# Reading a minibinder's interface with a flavin reductase-like protein

The surface covered by the binder is a patch of β-strands and loops, largely nonpolar and edged with exposed backbone groups. It belongs to a bacterial flavin reductase-like domain-containing protein. All structures and outcomes here are computed, and none has been tested in the laboratory.

Target sequence: MGHFVTGVTVITTKDRAGSAFGLTANAFASLSLDPPLVLVCIDKSVQCYSCFEESKLFAANILSEEQEEISKRFATKGIEKFAGLEWRISEHGLALLNGAIGCIECKIVQVHDGGDHTIMVGEILRAAASGDRPLLFFQGKYYRLP

Starting binder, 71 residues: GMIDELYELFKNDPKEFLKVARKLAKEYYGEDMAFAIIQYMEFFVLAAKNGSSEVDEEKFRRFMRIFFGDS

Folding the sequences together gives this model.
């Protein structure tokens, strides 16, 4: 996998009170066209892990080339991840990051034990795309399309 | 043109669209970069499958121009 360039995704979810949480994801992939399914692998040690179980919801925010700092912020523990950002709450109560090239809102329909991670299968509730240039990542560094 | 043909495939035969898009991504960008681009193409197909108005013809064409270039 060190030979492949990837996109960068921030996964957002919420707790029972409706507070938003998020993290930069290591693995996000399409799974099925019919029904429309994606998967994400969530480290069991993340602070917001229980939020996935409580809400049964997540959004995948696919970052634009302008959002490198957002990627770094959501990969850092112990900081105010949402402070000073432009974002909005969706009809499903999920944080959607403004400027993302796409946002995919999902209900969690399956969970599978993956050792130190949980594989969460999401069925797409709503998706949106902006038509902007993506943030890319390769061998620990950020890139843009040529 | 190519983008018109891609849009028709995207609408009518998403599996064939992904096959063609994969070939184009490899040709334009090489194997390593194509991986990321193919993932985005799968996202667009999934979004359209859900009938989201947020992935319309104008946005699709903009994405194709960004990835496969025509100005």

The binder lays helix 3 across the patch, with helices 2 and 4 also making contact. Each variant is built from, and compared with, the best design so far, called the working design.

## Variant 1

Q: What does Leu46Phe, in binder helix 3, do?

A: It is predicted to strengthen binding. Leucine rests on target Ser30, Leu33, Pro36 and Ile124; phenylalanine keeps these and adds Ser32 and Val38. The larger ring probably fills this mostly nonpolar hollow better, although a salt bridge to target Arg126 is lost elsewhere. Phe46 joins the working design.

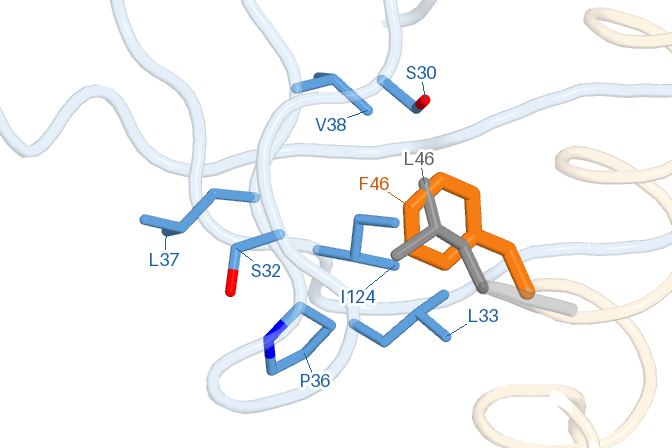
Leu46Phe among target Ser32, Leu33, Val38 and Ile124, with the old side chain gray, the new one orange and the target blue. In every panel, a dashed line is a polar contact in that particular model; a bond that most other predictions lack is treated as absent in the text.

## Variant 2

Q: How does Tyr29His/Ile37Phe/Phe43Asp fare?

A: It is predicted to bind far worse, with no reliable placement on the target. Binder Tyr29, in helix 2, had covered target Leu145 and Pro146, while Ile37 only grazed Leu145. Putting a charge where Phe43 met target Ile62 and Ile104 is a plausible cause, though not an isolated one.

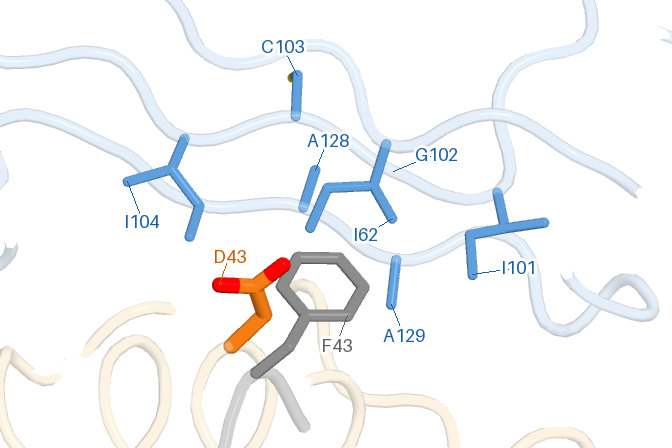
Phe43Asp, overlaid on the earlier pose, near target Ile62, Ile104 and Ala129.

## Variant 3

Q: What follows from Asp32Pro/Phe43Leu/Ser52Pro?

A: The predicted effect is positive. Binder Pro32, in helix 3, retains the backbone hydrogen bond to target Val5. Leu43 keeps target Ile104 and Ala129 but reaches fewer residues than phenylalanine. In the following loop, Pro52 trades serine's hydrogen bond to target Arg126 for packing. The prolines may stiffen the binder, but no edit can be credited alone. All three carry forward.

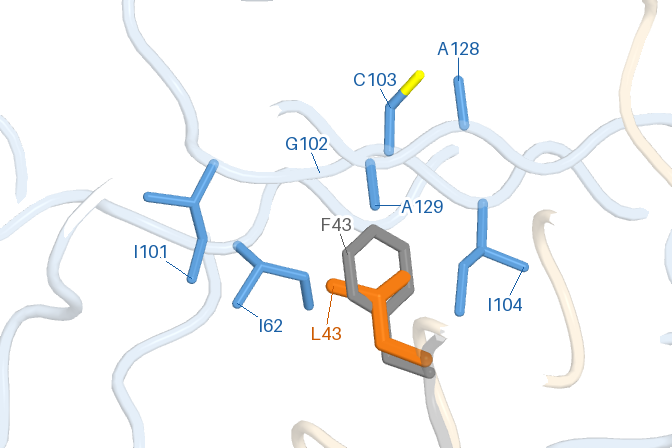
Phe43Leu beside target Ile62, Ile104 and Ala129.

## Variant 4

Q: What does Lys59Phe, in binder helix 4, do?

A: It is predicted to weaken binding. Lysine donates a hydrogen bond to the backbone of target Ala129, whereas phenylalanine lies against Ala129, Ser130 and Gly131. The added packing apparently does not repay the lost polar contact.

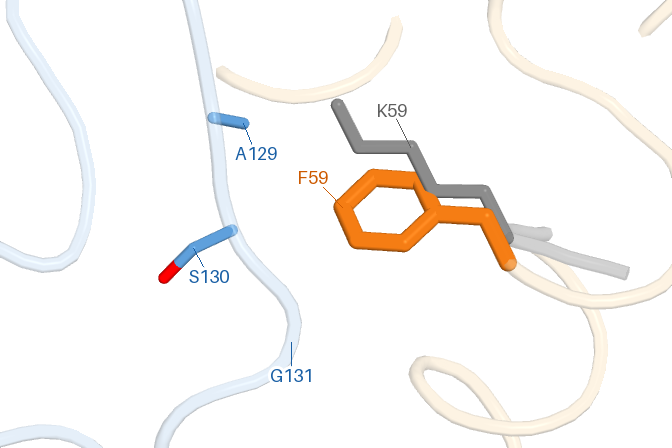
Lys59Phe beside target Ala129, Ser130 and Gly131.

## Variant 5

Q: How does Met33Val/Phe46Lys/Pro52Ile compare?

A: The predicted effect is strongly negative, and the binder's position becomes uncertain. Its Met33 had touched target Val5 and Leu136, and its Pro52 target Arg126. Lysine is probably a poor match for the hollow Phe46 filled, but any of the edits could contribute.

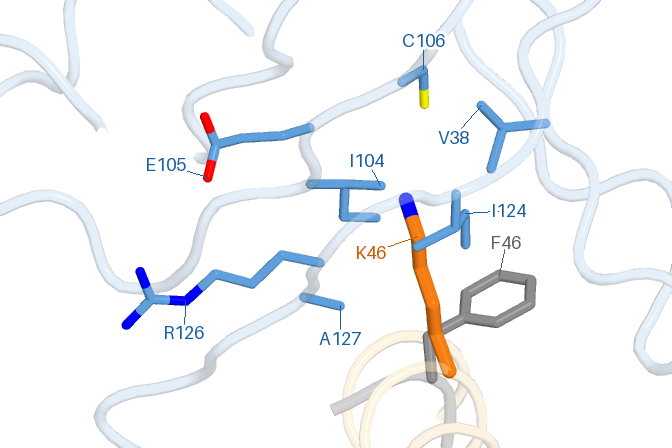
Phe46Lys, overlaid on the earlier pose, near target Val38, Ile104 and Ile124.

## Variant 6

Q: What comes of Pro14Phe/Glu42Ala/Lys49Leu?

A: This variant is predicted to bind much worse and has no dependable docked structure. Binder Pro14 and Lys49 only brushed target Leu33. The clearest loss is in helix 3, where alanine cannot make Glu42's hydrogen bond to target Ser30, although that need not be the whole cause.

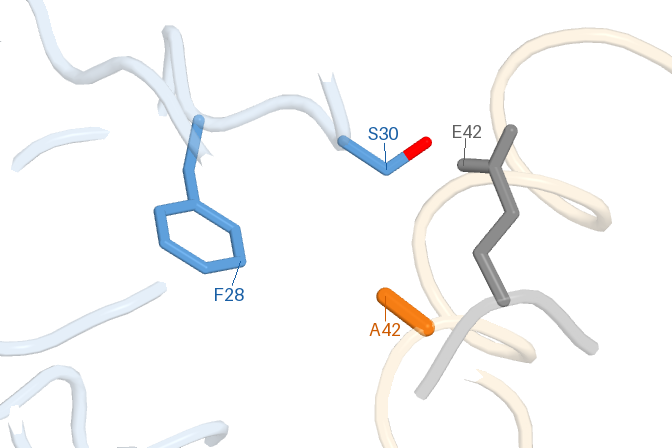
Glu42Ala beside target Phe28 and Ser30.

## Variant 7

Q: What does Ala36Asn/Phe63Val/Ile66Arg do?

A: It is predicted to weaken binding sharply. Binder Asn36 keeps alanine's contacts with target Val5 and Thr6 and adds Leu136. In helix 4, Val63 loses the ring's packing on target Ala129 and Gly131. Arg66 hydrogen-bonds to the backbone of target Asp132 but sits close to Arg133. Lost packing and charge repulsion may both count.

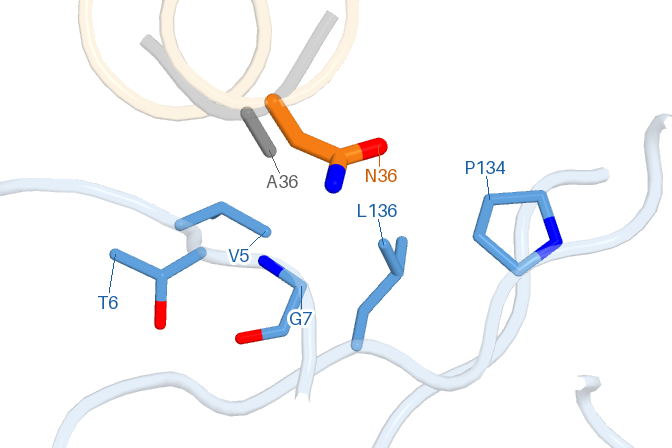
Ala36Asn beside target Val5, Thr6 and Leu136.

## Variant 8

Q: How does Gln39Glu/Ile66Val fare?

A: The predicted effect is large and negative. Binder Gln39, in helix 3, hydrogen-bonds to the backbone of target Gly7 and Phe28; glutamate, lacking the amide donor, keeps only Gly7. The shorter Val66 retains target Arg133 but loses Gly131 and Asp132. Either loss could matter.

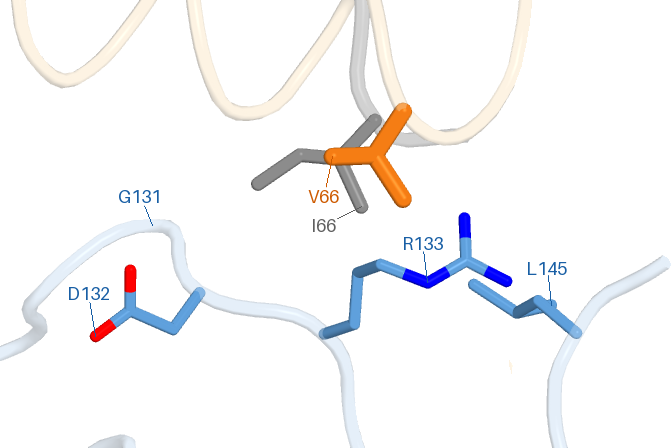
Ile66Val beside target Gly131, Asp132 and Arg133.

## Variant 9

Q: What is the effect of Lys59Ile?

A: It is predicted to bind worse. The binder's isoleucine touches target Ser130 but cannot hydrogen-bond to the Ala129 backbone. Together with Lys59Phe, this suggests that the target loop prefers a polar partner here.

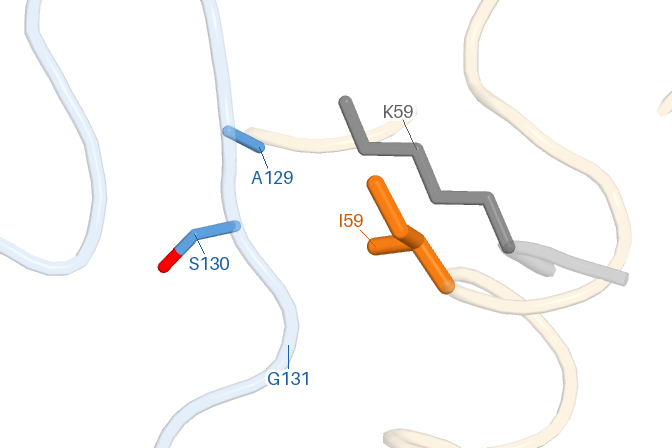
Lys59Ile beside target Ala129, Ser130 and Gly131.

## Variant 10

Q: What follows from Leu18Trp/Tyr29Thr/Ala36Met?

A: These edits are predicted to weaken binding greatly, leaving no trustworthy pose. In binder helix 2, Leu18 had met target Leu33, and Tyr29 target Leu145 and Pro146. Ala36 sat snugly against target Val5 and Thr6, so methionine may crowd that spot, while threonine may be too short to replace tyrosine.

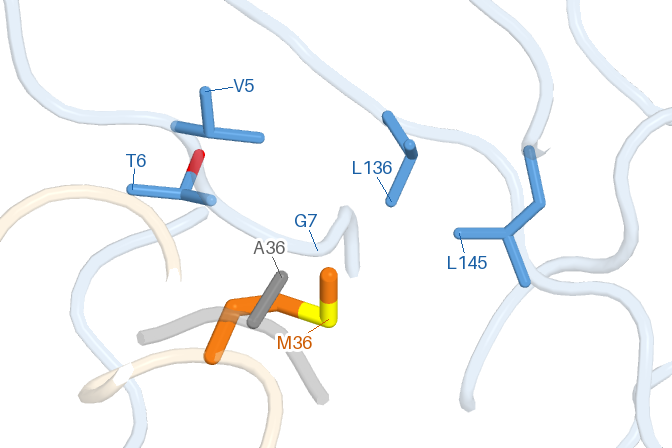
Ala36Met near target Val5, Thr6 and Leu136.

## Variant 11

Q: How does Tyr40Phe/Met41Phe/Phe63Tyr compare?

A: The predicted effect is negative. In binder helix 3, Phe40 keeps tyrosine's packing on target Gly7, Ile62, Ile101 and Pro134, adding Leu136 but losing the hydrogen bond to the Leu135 backbone. Position 41 has no lasting target contact with either side chain. Tyr63 keeps target Gly131 and loses Ala129. The contacts do not single out a cause.

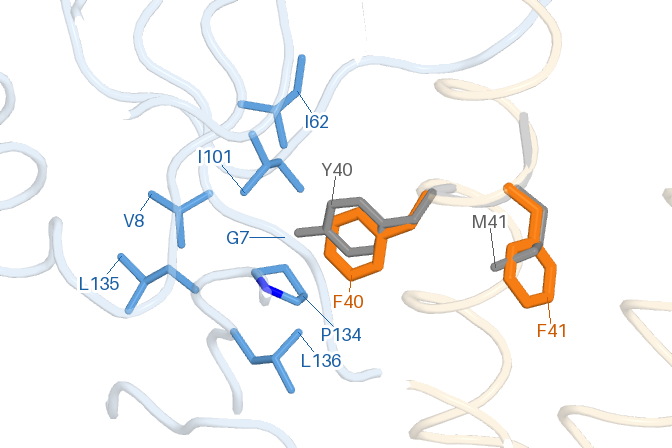
Tyr40Phe/Met41Phe with target Ile62, Ile101, Pro134 and Leu135.

## Variant 12

Q: What does Pro32Leu/Phe46Val/Ala47Val do?

A: The variant is predicted to bind far worse. Binder Leu32 keeps the backbone bond to target Val5 and adds Phe4, while Val47 shifts from target Ala128 and Ala129 to Ala127 and Ala128. Val46 reaches only target Leu33 and Ile124, so an underfilled hollow is a likely contributor.

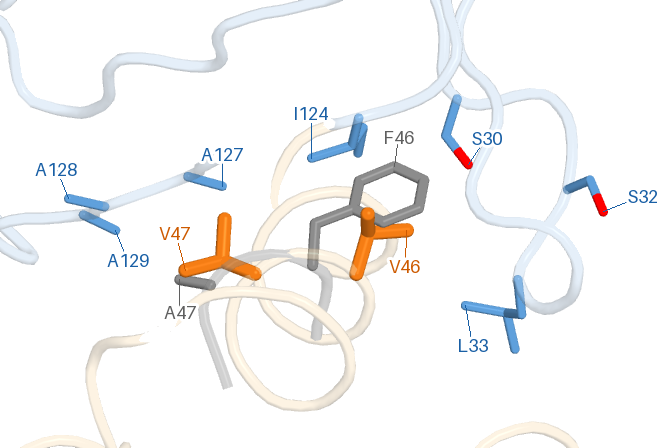
Phe46Val/Ala47Val near target Leu33, Ile124 and Ala128.

## Variant 13

Q: What comes of Pro52Val, in the binder loop after helix 3?

A: It is predicted to weaken binding. Both side chains rest on target Arg126, so that contact does not explain the result. Elsewhere, binder Gln39 and Lys59 lose hydrogen bonds while Lys49 and Arg62 gain them. Proline's rigidity may help set the binder's position.

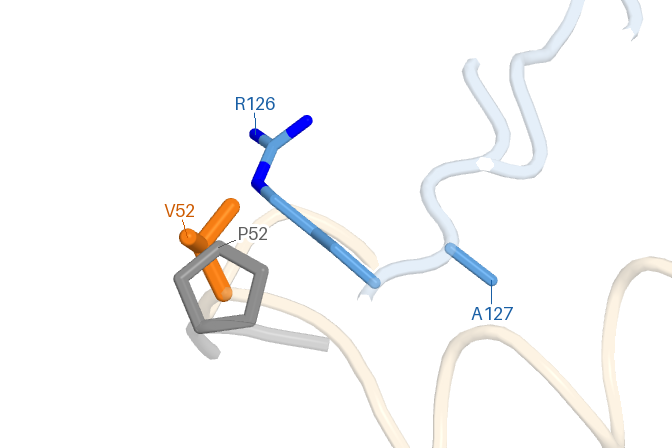
Pro52Val beside target Arg126 and Ala127.

## Variant 14

Q: How does Leu43Tyr/Phe46Tyr/Ala47Ile fare?

A: The predicted effect is severely negative, and no convincing complex forms in the model. The original helix 3 residues met target Ile104, the hollow by Ile124, and Ala128, respectively. Enlarging all three, and bringing two hydroxyls into nonpolar surroundings, may be more than this face can accommodate.

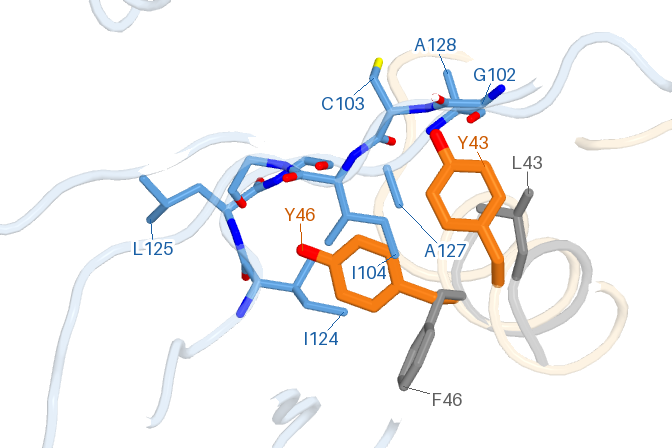
Leu43Tyr/Phe46Tyr, overlaid on the earlier pose, near target Ile104, Ile124 and Ala127.

## Variant 15

Q: What is the effect of Phe35Trp/Phe46Val/Ala47Met?

A: It is predicted to bind worse. In binder helix 3, Trp35 keeps target Phe4 but exchanges Thr6 for Met1. Val46 loses target Ser30, Ser32 and Val38, while Met47 extends to Ile62, Gly102 and Ile104. Methionine's reach may partly offset the smaller valine, but binder Ala36 also loses its backbone bond to target Val5.

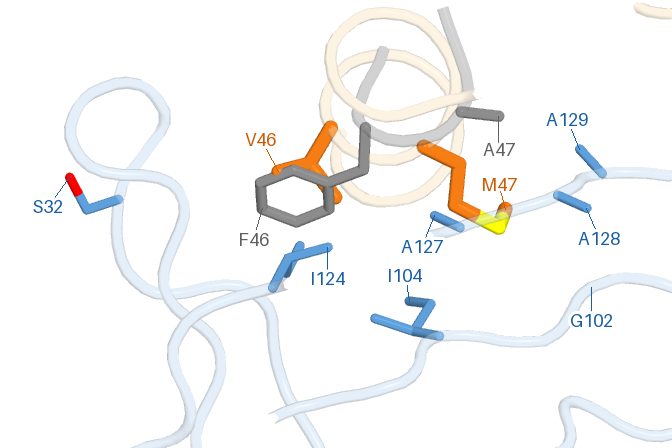
Phe46Val/Ala47Met near target Ile104, Ile124 and Ala127.

## Variant 16

Q: What follows from Glu42Ser/Phe46Met?

A: The pair is predicted to weaken binding substantially. Binder Ser42 scarcely reaches target Ser30 and loses glutamate's hydrogen bond. Met46 keeps target Ser30, Leu33 and Ile124 but misses Ser32, Pro36 and Val38. Both edits thin the same region, so their shares cannot be separated.

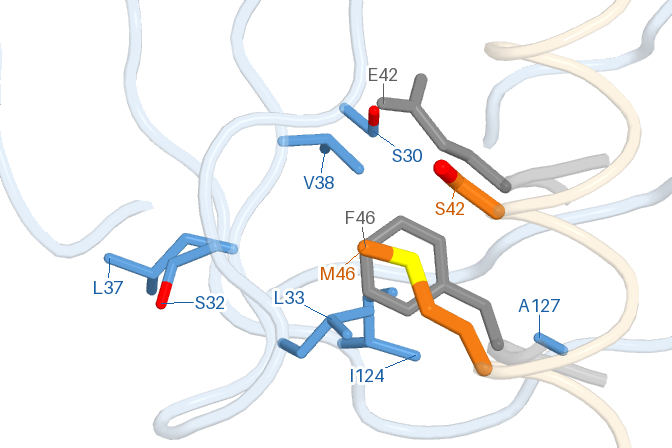
Glu42Ser/Phe46Met near target Ser30, Leu33 and Ile124.

## Variant 17

Q: How does Glu31Thr/Glu42Asp/Asn50Gln compare?

A: It is predicted to bind much worse, without a credible docking position. Binder Glu31, in a loop, hardly met target Phe4. Asn50 lay on target Pro36 and Ile124 and made a backbone hydrogen bond with Ala127. Length may matter, since Asp42 could fall short of target Ser30 and Gln50 could crowd its site.

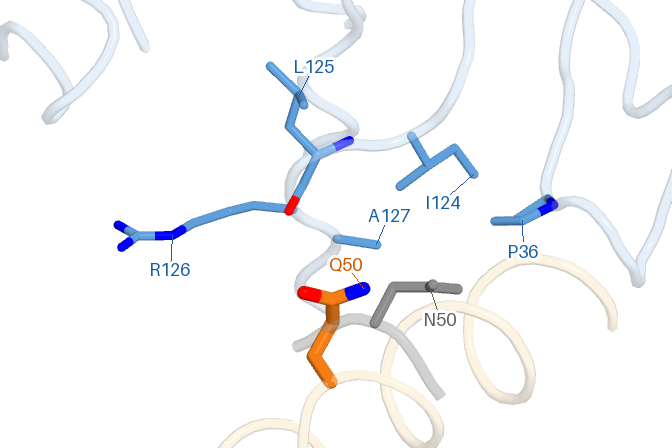
Asn50Gln near target Pro36, Ile124 and Ala127.

## Variant 18

Q: What does Tyr29His/Tyr40Trp/Leu43Glu do?

A: The predicted effect is strongly negative, with the binder's placement unresolved. Histidine replaces the ring on target Leu145 and Pro146, tryptophan adds bulk by target Ile101 and Pro134, and glutamate brings charge toward target Ile104. Burying that charge is probably costly, but both variants with an acid at binder position 43 also contain His29.

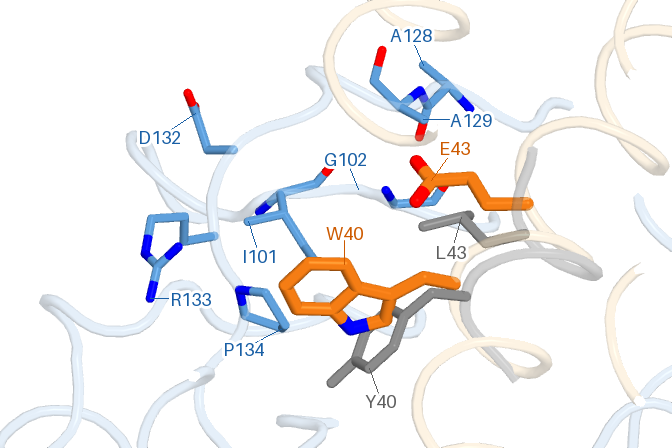
Tyr40Trp/Leu43Glu, overlaid on the earlier pose, near target Ile101, Ala129 and Pro134.

## Variant 19

Q: How does Tyr40Phe/Gly69Pro fare?

A: It is predicted to strengthen binding. Binder Phe40 again gives up the hydrogen bond to target Leu135, keeps its packing and adds Leu136. Loop position 69 makes no persistent target contact before or after, while binder Pro32 gains target Phe4, Val5 and Phe138. Because Phe40 also appears in variant 11, the tyrosine hydroxyl seems dispensable, but its removal is not shown to cause the gain. Both edits carry forward.

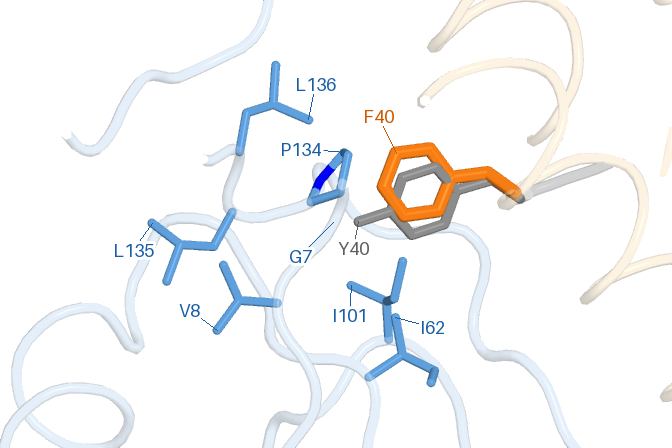
Tyr40Phe among target Ile62, Ile101, Pro134 and Leu136.

## What the target wants

The best design overall carries Asp32Pro/Tyr40Phe/Phe43Leu/Leu46Phe/Ser52Pro/Gly69Pro. It is predicted to bind far better than the start, with a confidently modelled interface.

Final sequence: GMIDELYELFKNDPKEFLKVARKLAKEYYGEPMAFAIIQFMELFVFAAKNGPSEVDEEKFRRFMRIFFPDS

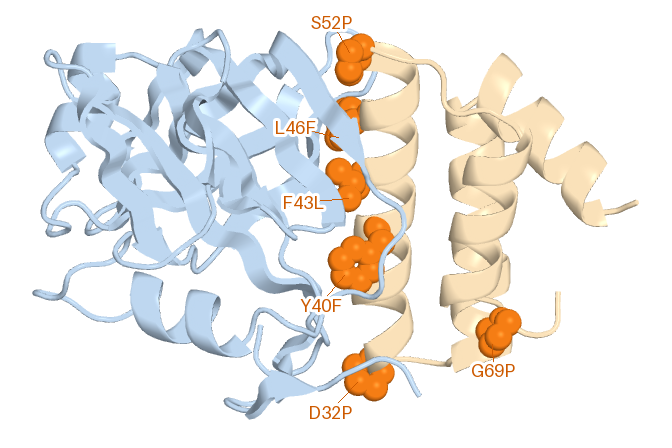
The final complex, with the target pale blue, the binder pale orange and side chains that differ from the start as orange spheres.

The predictions favor a fitted nonpolar face on binder helix 3. It has phenylalanine at 46 in the hollow lined by target Leu33, Pro36, Val38 and Ile124, phenylalanine at 40 against target Ile101 and Pro134, and leucine at 43 by target Ile104. Small alanines at binder positions 36 and 47 accompany them, while Pro32 and Ala36 bond to the backbone of target Val5.

Around this face, the predictions favor binder Gln39 reaching the target Gly7 backbone, Glu42 reaching target Ser30, and Asn50 beside target Ile124 and Ala127. They prefer proline to valine at binder position 52, and lysine to the nonpolar residues tried at 59. Binder Tyr29, Phe35, Ile66 and Phe67 cover the edges.

The predictions argue against charge at binder positions 43 and 46, shorter side chains at 42 and 46, added bulk at 36, and positive charge next to target Arg133. Only the preferences at 46 (phenylalanine over leucine), 52 and 59 rest on single edits; the others are inferred from contacts and combined edits.